# A nanobody at a surface of charges and hydrophobic patches

How should a binder cover a site where charged and oily side chains lie side by side? The VCBS repeat-containing protein from Niabella poses this problem across its strands and loops. Burying its hydrophobic patches can pay, but the same move may strip water from nearby carboxylates.

We compare a ranked series of nanobody variants against this site. Every structure and outcome here is computed, and none is measured.

Target sequence: MKTFSLFMAIACFHFSAAQPQKLPDYFKTEVPRGWVCDALITGDLNKDQQPDAVLVIRNTSAGNFKLHDGLGQDTLDLNPRRLLIYFREGRGYRKILSTDQFLPSVNSAVNPCLADPFAEGSIGIERGLLKMGFHYWLSCGSYEVTDWDYTFRFQQGRFELIGLDVSSLHRASGEMSATSYNFMTGKKQEISGGNEFFPEKDHPGERWSVIKKRPLLNLAVMTDHTVKNRDW

Starting nanobody: QGQLVESGGGLVQPGGSLRLSCADAGSISSIRYLGWYRQAPGKERELVARIFSGSIIDYADFVKGRFTISRDNAKSTLYLQMNSLKPEDTAMYYCAKSLNLFSFGGDYYWGQGTRVTVSA

The two are predicted to dock like this:
Amino acid sequence: MKTFSLFMAIACFHFSAAQPQKLPDYFKTEVPRGWVCDALITGDLNKDQQPDAVLVIRNTSAGNFKLHDGLGQDTLDLNPRRLLIYFREGRGYRKILSTDQFLPSVNSAVNPCLADPFAEGSIGIERGLLKMGFHYWLSCGSYEVTDWDYTFRFQQGRFELIGLDVSSLHRASGEMSATSYNFMTGKKQEISGGNEFFPEKDHPGERWSVIKKRPLLNLAVMTDHTVKNRDW
Amino acid sequence: QGQLVESGGGLVQPGGSLRLSCADAGSISSIRYLGWYRQAPGKERELVARIFSGSIIDYADFVKGRFTISRDNAKSTLYLQMNSLKPEDTAMYYCAKSLNLFSFGGDYYWGQGTRVTVSA
Repeated sequence: MKTFSLFMAIACFHFSAAQPQKLPDYFKTEVPRGWVCDALITGDLNKDQQPDAVLVIRNTSAGNFKLHDGLGQDTLDLNPRRLLIYFREGRGYRKILSTDQFLPSVNSAVNPCLADPFAEGSIGIERGLLKMGFHYWLSCGSYEVTDWDYTFRFQQGRFELIGLDVSSLHRASGEMSATSYNFMTGKKQEISGGNEFFPEKDHPGERWSVIKKRPLLNLAVMTDHTVKNRDW
Repeated sequence: QGQLVESGGGLVQPGGSLRLSCADAGSISSIRYLGWYRQAPGKERELVARIFSGSIIDYADFVKGRFTISRDNAKSTLYLQMNSLKPEDTAMYYCAKSLNLFSFGGDYYWGQGTRVTVSA
């Protein structure tokens, strides 16, 4: 029954080889002066069989560009990104979420070698679930590549984090590991010992454990540190 | 899970070029990594080039600008353009993919390989 939920992204993304799609007229007024659209995704998020919208915009203030003297990027774009979610209602939309604190900026002042985790990641709607992936790749200072994949479901009047998948690849050694959290079942799976250079020799270790009982996290108040600083 | 089929290998003189292709019978839209690896006789398998799901590309140091990895998502095909080939590039070349599902430590799928021989 599933087909192409992740392909329903109507990208405002700048792809290096393709022109961005035009922002629909309805959402032009939702992009304030001094902001640009990074993504527009459509799909049913509240089970009413009408396509809802997820809009990602980015500030372009000159004051948030910082010169950097050192390894990595020469100029850091520290402008915030804003995540906006709208439910379709009749011929229009109702804004149900606006947050500036969850999505990463293009660059990081803490780590100037870090590539843009959002642009190198993913965003989509799959079977009614909002999925956002951040790809952490450094041009210097570390061979570790990590992916943080968030799964949100609209329930209890809010977008709640129902799943989190964290994976790691060491680019030099080929070592791989992953952790999958299912907050609905309360189970955590850890996989270690994989190696991309020796897949025929791999028999990765697998361990299951229980996640601490806690209320599900609400996307509206999450930051990029909410899950990284958490003891699960 | 898709099947991967490499093609485009062959015998070529030093300085020549080859274009390797890797066809995936499945969809590549959810793939986290796509890559080319090689294994010379008596040596361990090594990375040649890798594309992550976005725009980032890793090349092994020995490539030194001679090879270019690319993909065509509409055709579900990964390419390796190899120029300025040297005898030390002689190896079996494999393509591989990793899905965005890590239920057991980076689920990688490999093709059967295509042979590249560089000799005078």

Numbering runs sequentially along each chain and follows no antibody scheme. All mutations are in the binder, each made on the best design so far.

## CDR1 and CDR2

Binder Y33, in CDR1, rests against target L169. If Y33R were built, would it be expected to beat the starting design?

Result: Most likely, yes, and Y33R is carried forward. R33 forms a salt bridge with target E196, a loop residue already held by binder Y37 and R50. Pairing with that carboxylate seems worth more than covering the leucine.

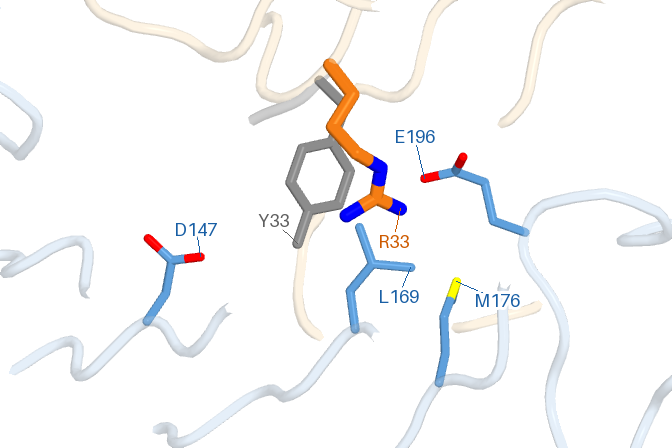
Y33R, with the old side chain gray, the new one orange, and target D147, L169, M176 and E196 blue. In every panel, a dashed line is a polar contact in that particular model; the text follows the consensus of the predictions, so the two can differ.

Binder S55, in CDR2, hydrogen-bonds to target E120 through both backbone and side chain. Does S55G show enhanced predicted affinity?

Result: No, it is comparable, and serine stays. Glycine only grazes E120, which suggests that those hydrogen bonds add little overall.

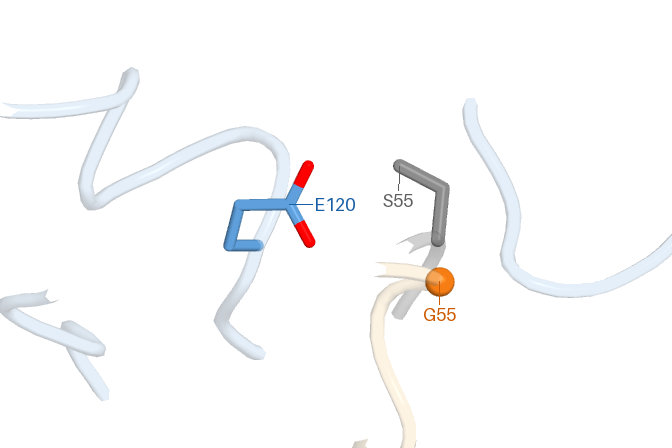
S55G beside target E120.

## CDR3 and CDR1 around target M176 and E196

Binder Y108, in CDR3, lies against target M176, E196 and P199. Suppose we might order Y108R: is it predicted to bind better or worse?

Result: Better; modelled binding improves, and we keep it. R108 hydrogen-bonds to the backbone of target E196. The pose shifts, bringing binder R33, R50 and L101 against target E196, R171 and T146 respectively, so the benefit may be spread across the interface.

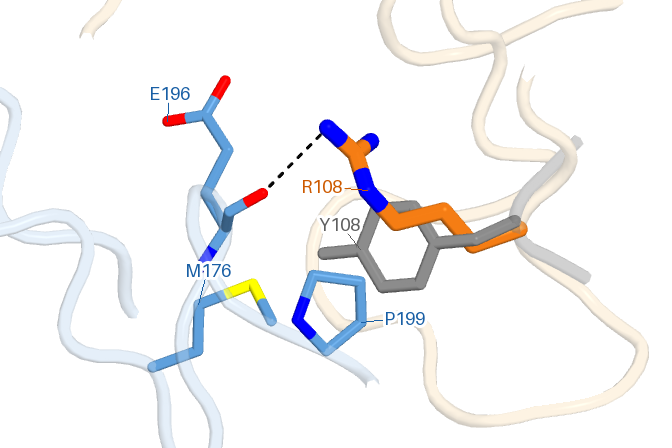
Y108R with target M176, E196 and P199.

Binder R33 now both leans on target E196 and pairs with its charge. Would R33W, once built, be expected to beat the best design so far?

Result: Probably not; it would fall far short. No reliable pose emerges, leaving no new contacts to inspect. Losing the salt bridge while adding a bulky ring is a plausible cause.

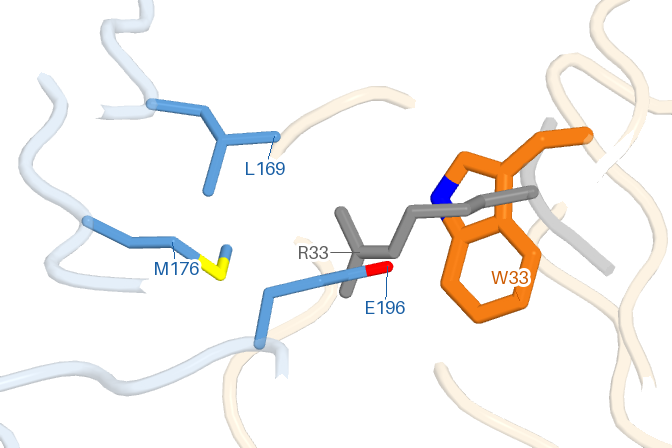
R33W with target L169, M176 and E196.

Binder F102, in CDR3, covers target M176, S177, A178 and I191. Does F102V enhance computed affinity?

Result: Yes, predicted affinity rises, and valine is carried forward. V102 sits against target S167 and M176, and binder F104 gains contact with target S177, though binder R108 loses its bond to the E196 backbone. The smaller side chain may let CDR3 settle more comfortably on the strands.

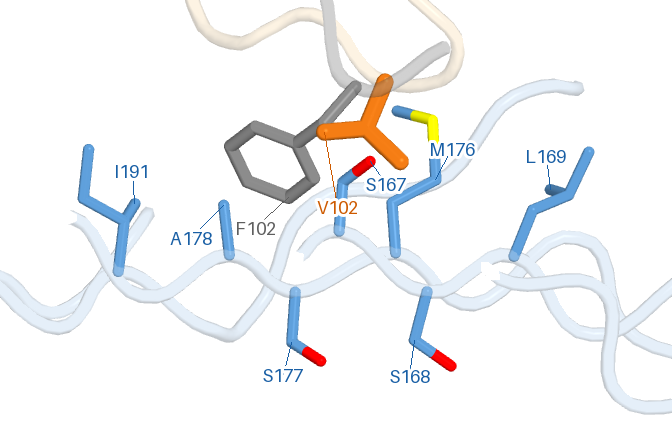
F102V among target S167, M176, S177, A178 and I191.

## The CDRs across the target's strands

Binder R32 forms salt bridges with target D147 and D149. Binder R50 pairs with target E196 and bonds to the R171 backbone, while binder L101 lies across target V145, T146, D147, S167 and L169. Before ordering R32Y/R50G/L101P, should we expect better or worse binding?

Result: Much worse; predicted binding drops sharply, with no dependable pose. Lost charges and a proline constraining CDR3 could all contribute, but this mutant cannot separate them.

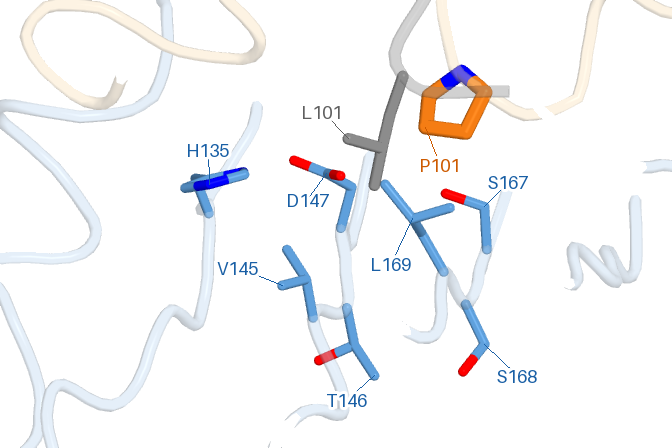
L101P with target V145, T146, D147, S167 and L169.

Binder R50 grips target E196, whereas binder G54 only brushes target E120, and binder S103 scarcely reaches target M176 and D202. If built, would R50Q/G54L/S103I be expected to come out ahead?

Result: Probably not; it would trail by a wide margin. In a shifted pose, L54 makes a backbone hydrogen bond to target E120 and I103 meets target M176, S177 and A178, but Q50 hardly reaches its old partners. The missing salt bridge may outweigh those gains, though no mutation is isolated.

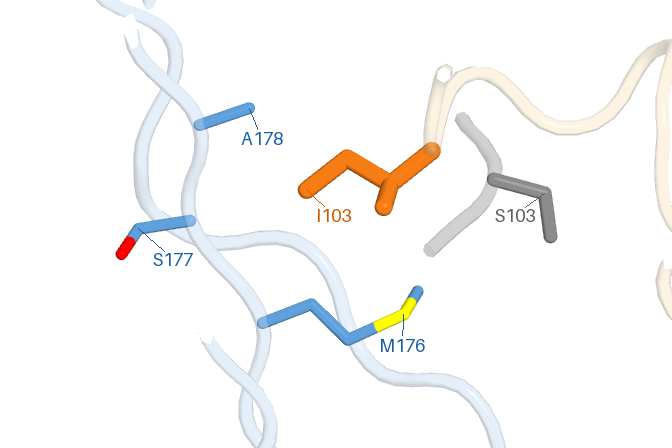
S103I beside target M176, S177 and A178.

R33G/G54F/L101I changes the binder's R33 pairing with target E196, its faint G54 contact and its broad L101 contact with the strands. Is predicted affinity enhanced?

Result: No, it is greatly diminished in the model. G33 has no lasting contact, F54 meets target F15 and E120, and I101 touches target H135 instead of the leucine's patch. Losing both the charge pair and the strand packing probably matters, in unknown proportions.

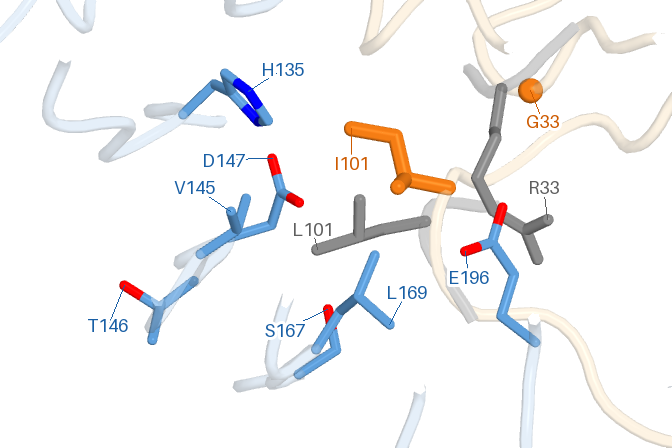
L101I and R33G with target H135, V145, D147, L169 and E196.

Binder R33 pairs with target E196, binder S55 bonds to target E120, and binder V102 touches target S167 and M176. If we ordered R33M/S55H/V102L, should we expect better or worse binding?

Result: Worse; computed binding drops. M33 touches E196 without pairing charges, H55 keeps the backbone bond to E120, and L102 moves to target D165 and A178. Binder L101 also leaves target V145 and T146. Lost charge or a displaced CDR3 could be responsible.

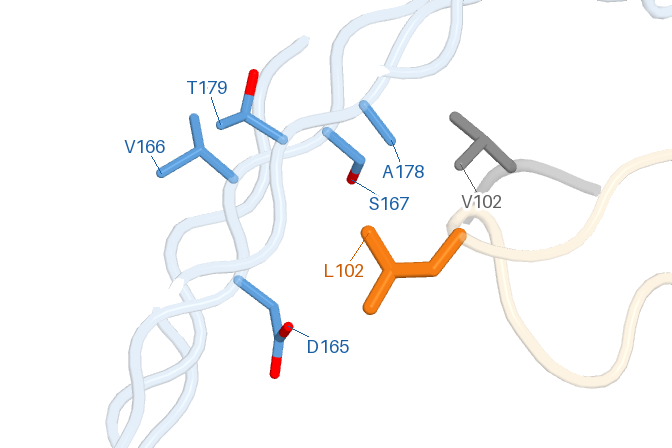
V102L near target D165, S167 and A178, with the old binder laid onto the new pose.

Now take R32Y alone, replacing the binder arginine that pairs with target D147 and D149. Would this mutant be expected to beat the best design so far?

Result: Probably not; it would fall short. Y32 finds no stable partner, and binder R33 abandons target E196 for the aspartates. Apparently one arginine cannot serve both acidic sites. The drop is milder than with R32Y/R50G/L101P, suggesting that the other mutations there added harm.

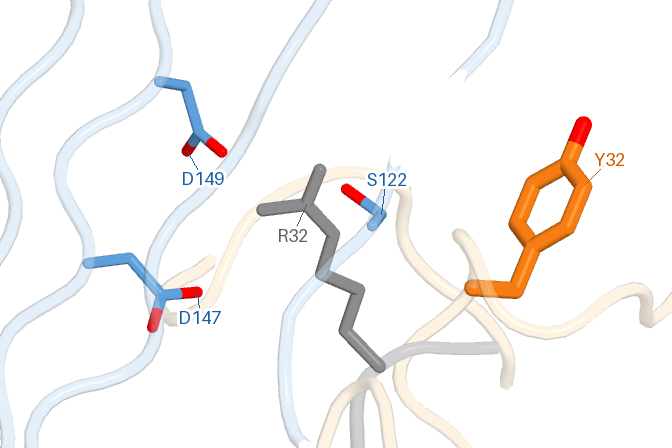
R32Y with target S122, D147 and D149.

## The patch at target W137 and the loop around E196

Binder I31 has no persistent target contact, binder F52 lies on target H135, W137, V145 and L169, and binder S55 bonds to target E120. Does I31A/F52Y/S55G show enhanced predicted affinity?

Result: Yes, modelled affinity is enhanced, and all three are kept. A31 still has no steady partner, Y52 holds the same patch apart from L169, and G55 skims E120. Binder R50 gains target L169 and binder R108 bonds to the target N195 backbone, while binder R45 loses its salt bridge to target E200. These exchanges do not clearly explain the gain. S55G alone was neutral in an earlier background, and no single mutation can take credit.

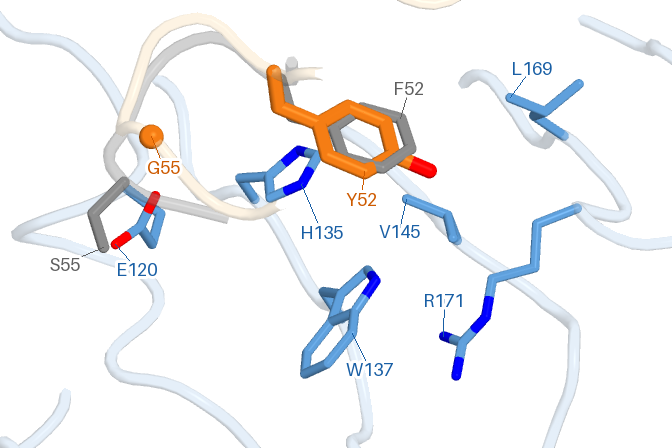
F52Y and S55G with target E120, H135, W137, V145 and L169.

Binder R108 now bonds to the backbone of target N195, rests on target P199 and pairs with target D202. Weighing an order for R108K, should we expect better or worse binding?

Result: Worse; predicted binding falls. K108 pairs with target E196 instead, and binder R50 loses its bond to the target R171 backbone. Charge alone seems insufficient here: arginine's broad guanidinium group can span partners that lysine's amine may not.

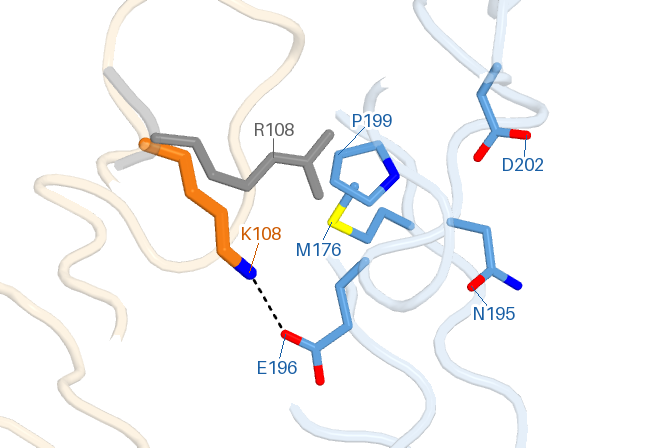
R108K with target N195, E196, P199 and D202.

Binder D58, in CDR2, hydrogen-bonds to target W137 and forms a salt bridge with target R171. Assuming D58Y were built, would it be expected to bind more tightly?

Result: Probably not; it would fall far behind. Y58 lies against target F197, which binder Y37 no longer covers. A neutral ring seems a poor substitute for a small carboxylate that satisfies both an indole and an arginine.

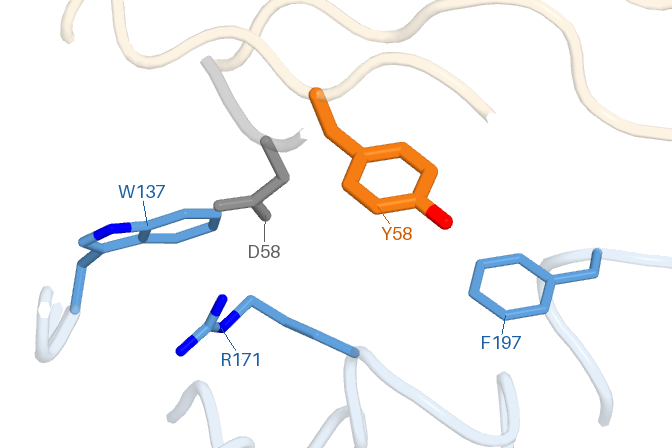
D58Y with target W137, R171 and F197.

Binder I56, also in CDR2, nestles against target E120 and W137. Does I56G enhance computed affinity?

Result: No, predicted affinity is greatly diminished. G56 makes a backbone hydrogen bond to E120, but the packing is gone, and binder R32 loses its pairing with target D149. Isoleucine probably both covers the tryptophan and steadies CDR2.

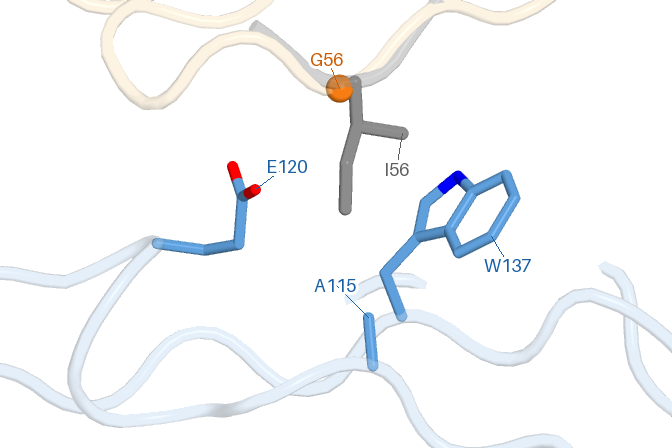
I56G with target A115, E120 and W137.

## The whole interface

The best design overall is I31A/Y33R/F52Y/S55G/F102V/Y108R. It is predicted to bind far better than the start, with a confidently modelled interface.

Final nanobody: QGQLVESGGGLVQPGGSLRLSCADAGSISSARRLGWYRQAPGKERELVARIYSGGIIDYADFVKGRFTISRDNAKSTLYLQMNSLKPEDTAMYYCAKSLNLVSFGGDRYWGQGTRVTVSA

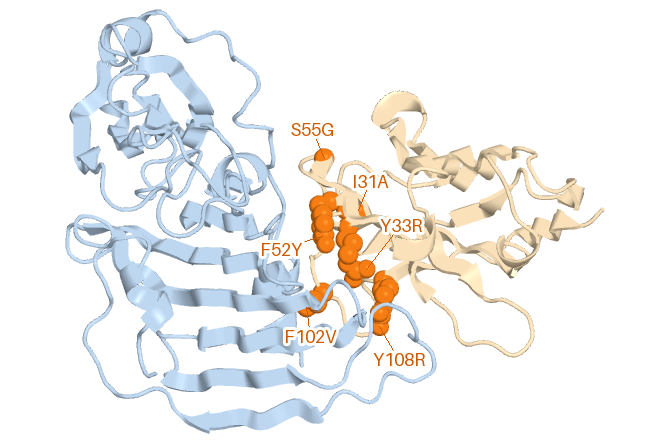
The final complex, with the target pale blue, the binder pale orange, and side chains that differ from the start as orange spheres.

So what does this target want? The predictions favor a separate binder arginine for each acidic site: R32 for target D147 and D149, R33 alongside R50 for target E196, and R108 for target D202 and the nearby backbone. The case for R50 is less direct, since it changes only in combinations. The polarity reverses at binder D58, where a small acid suits target R171 and W137.

Between the charges, the predictions favor nonpolar packing of the right size. Binder I56 and an aromatic ring at position 52 cover the patch around target W137. Binder L101 spans the strands, and a compact valine at 102 sits with binder F104 against target M176. Binder Y37 adds a framework hydrogen bond to target E196, while binder positions 31 and 55 tolerate small residues.

The predictions argue against aromatic rings in place of the binder's charges at 32, 33 and 58, against lysine at 108, and against removing the side chain at 56. New hydrophobic contacts should not be counted on to repay a broken charge pair.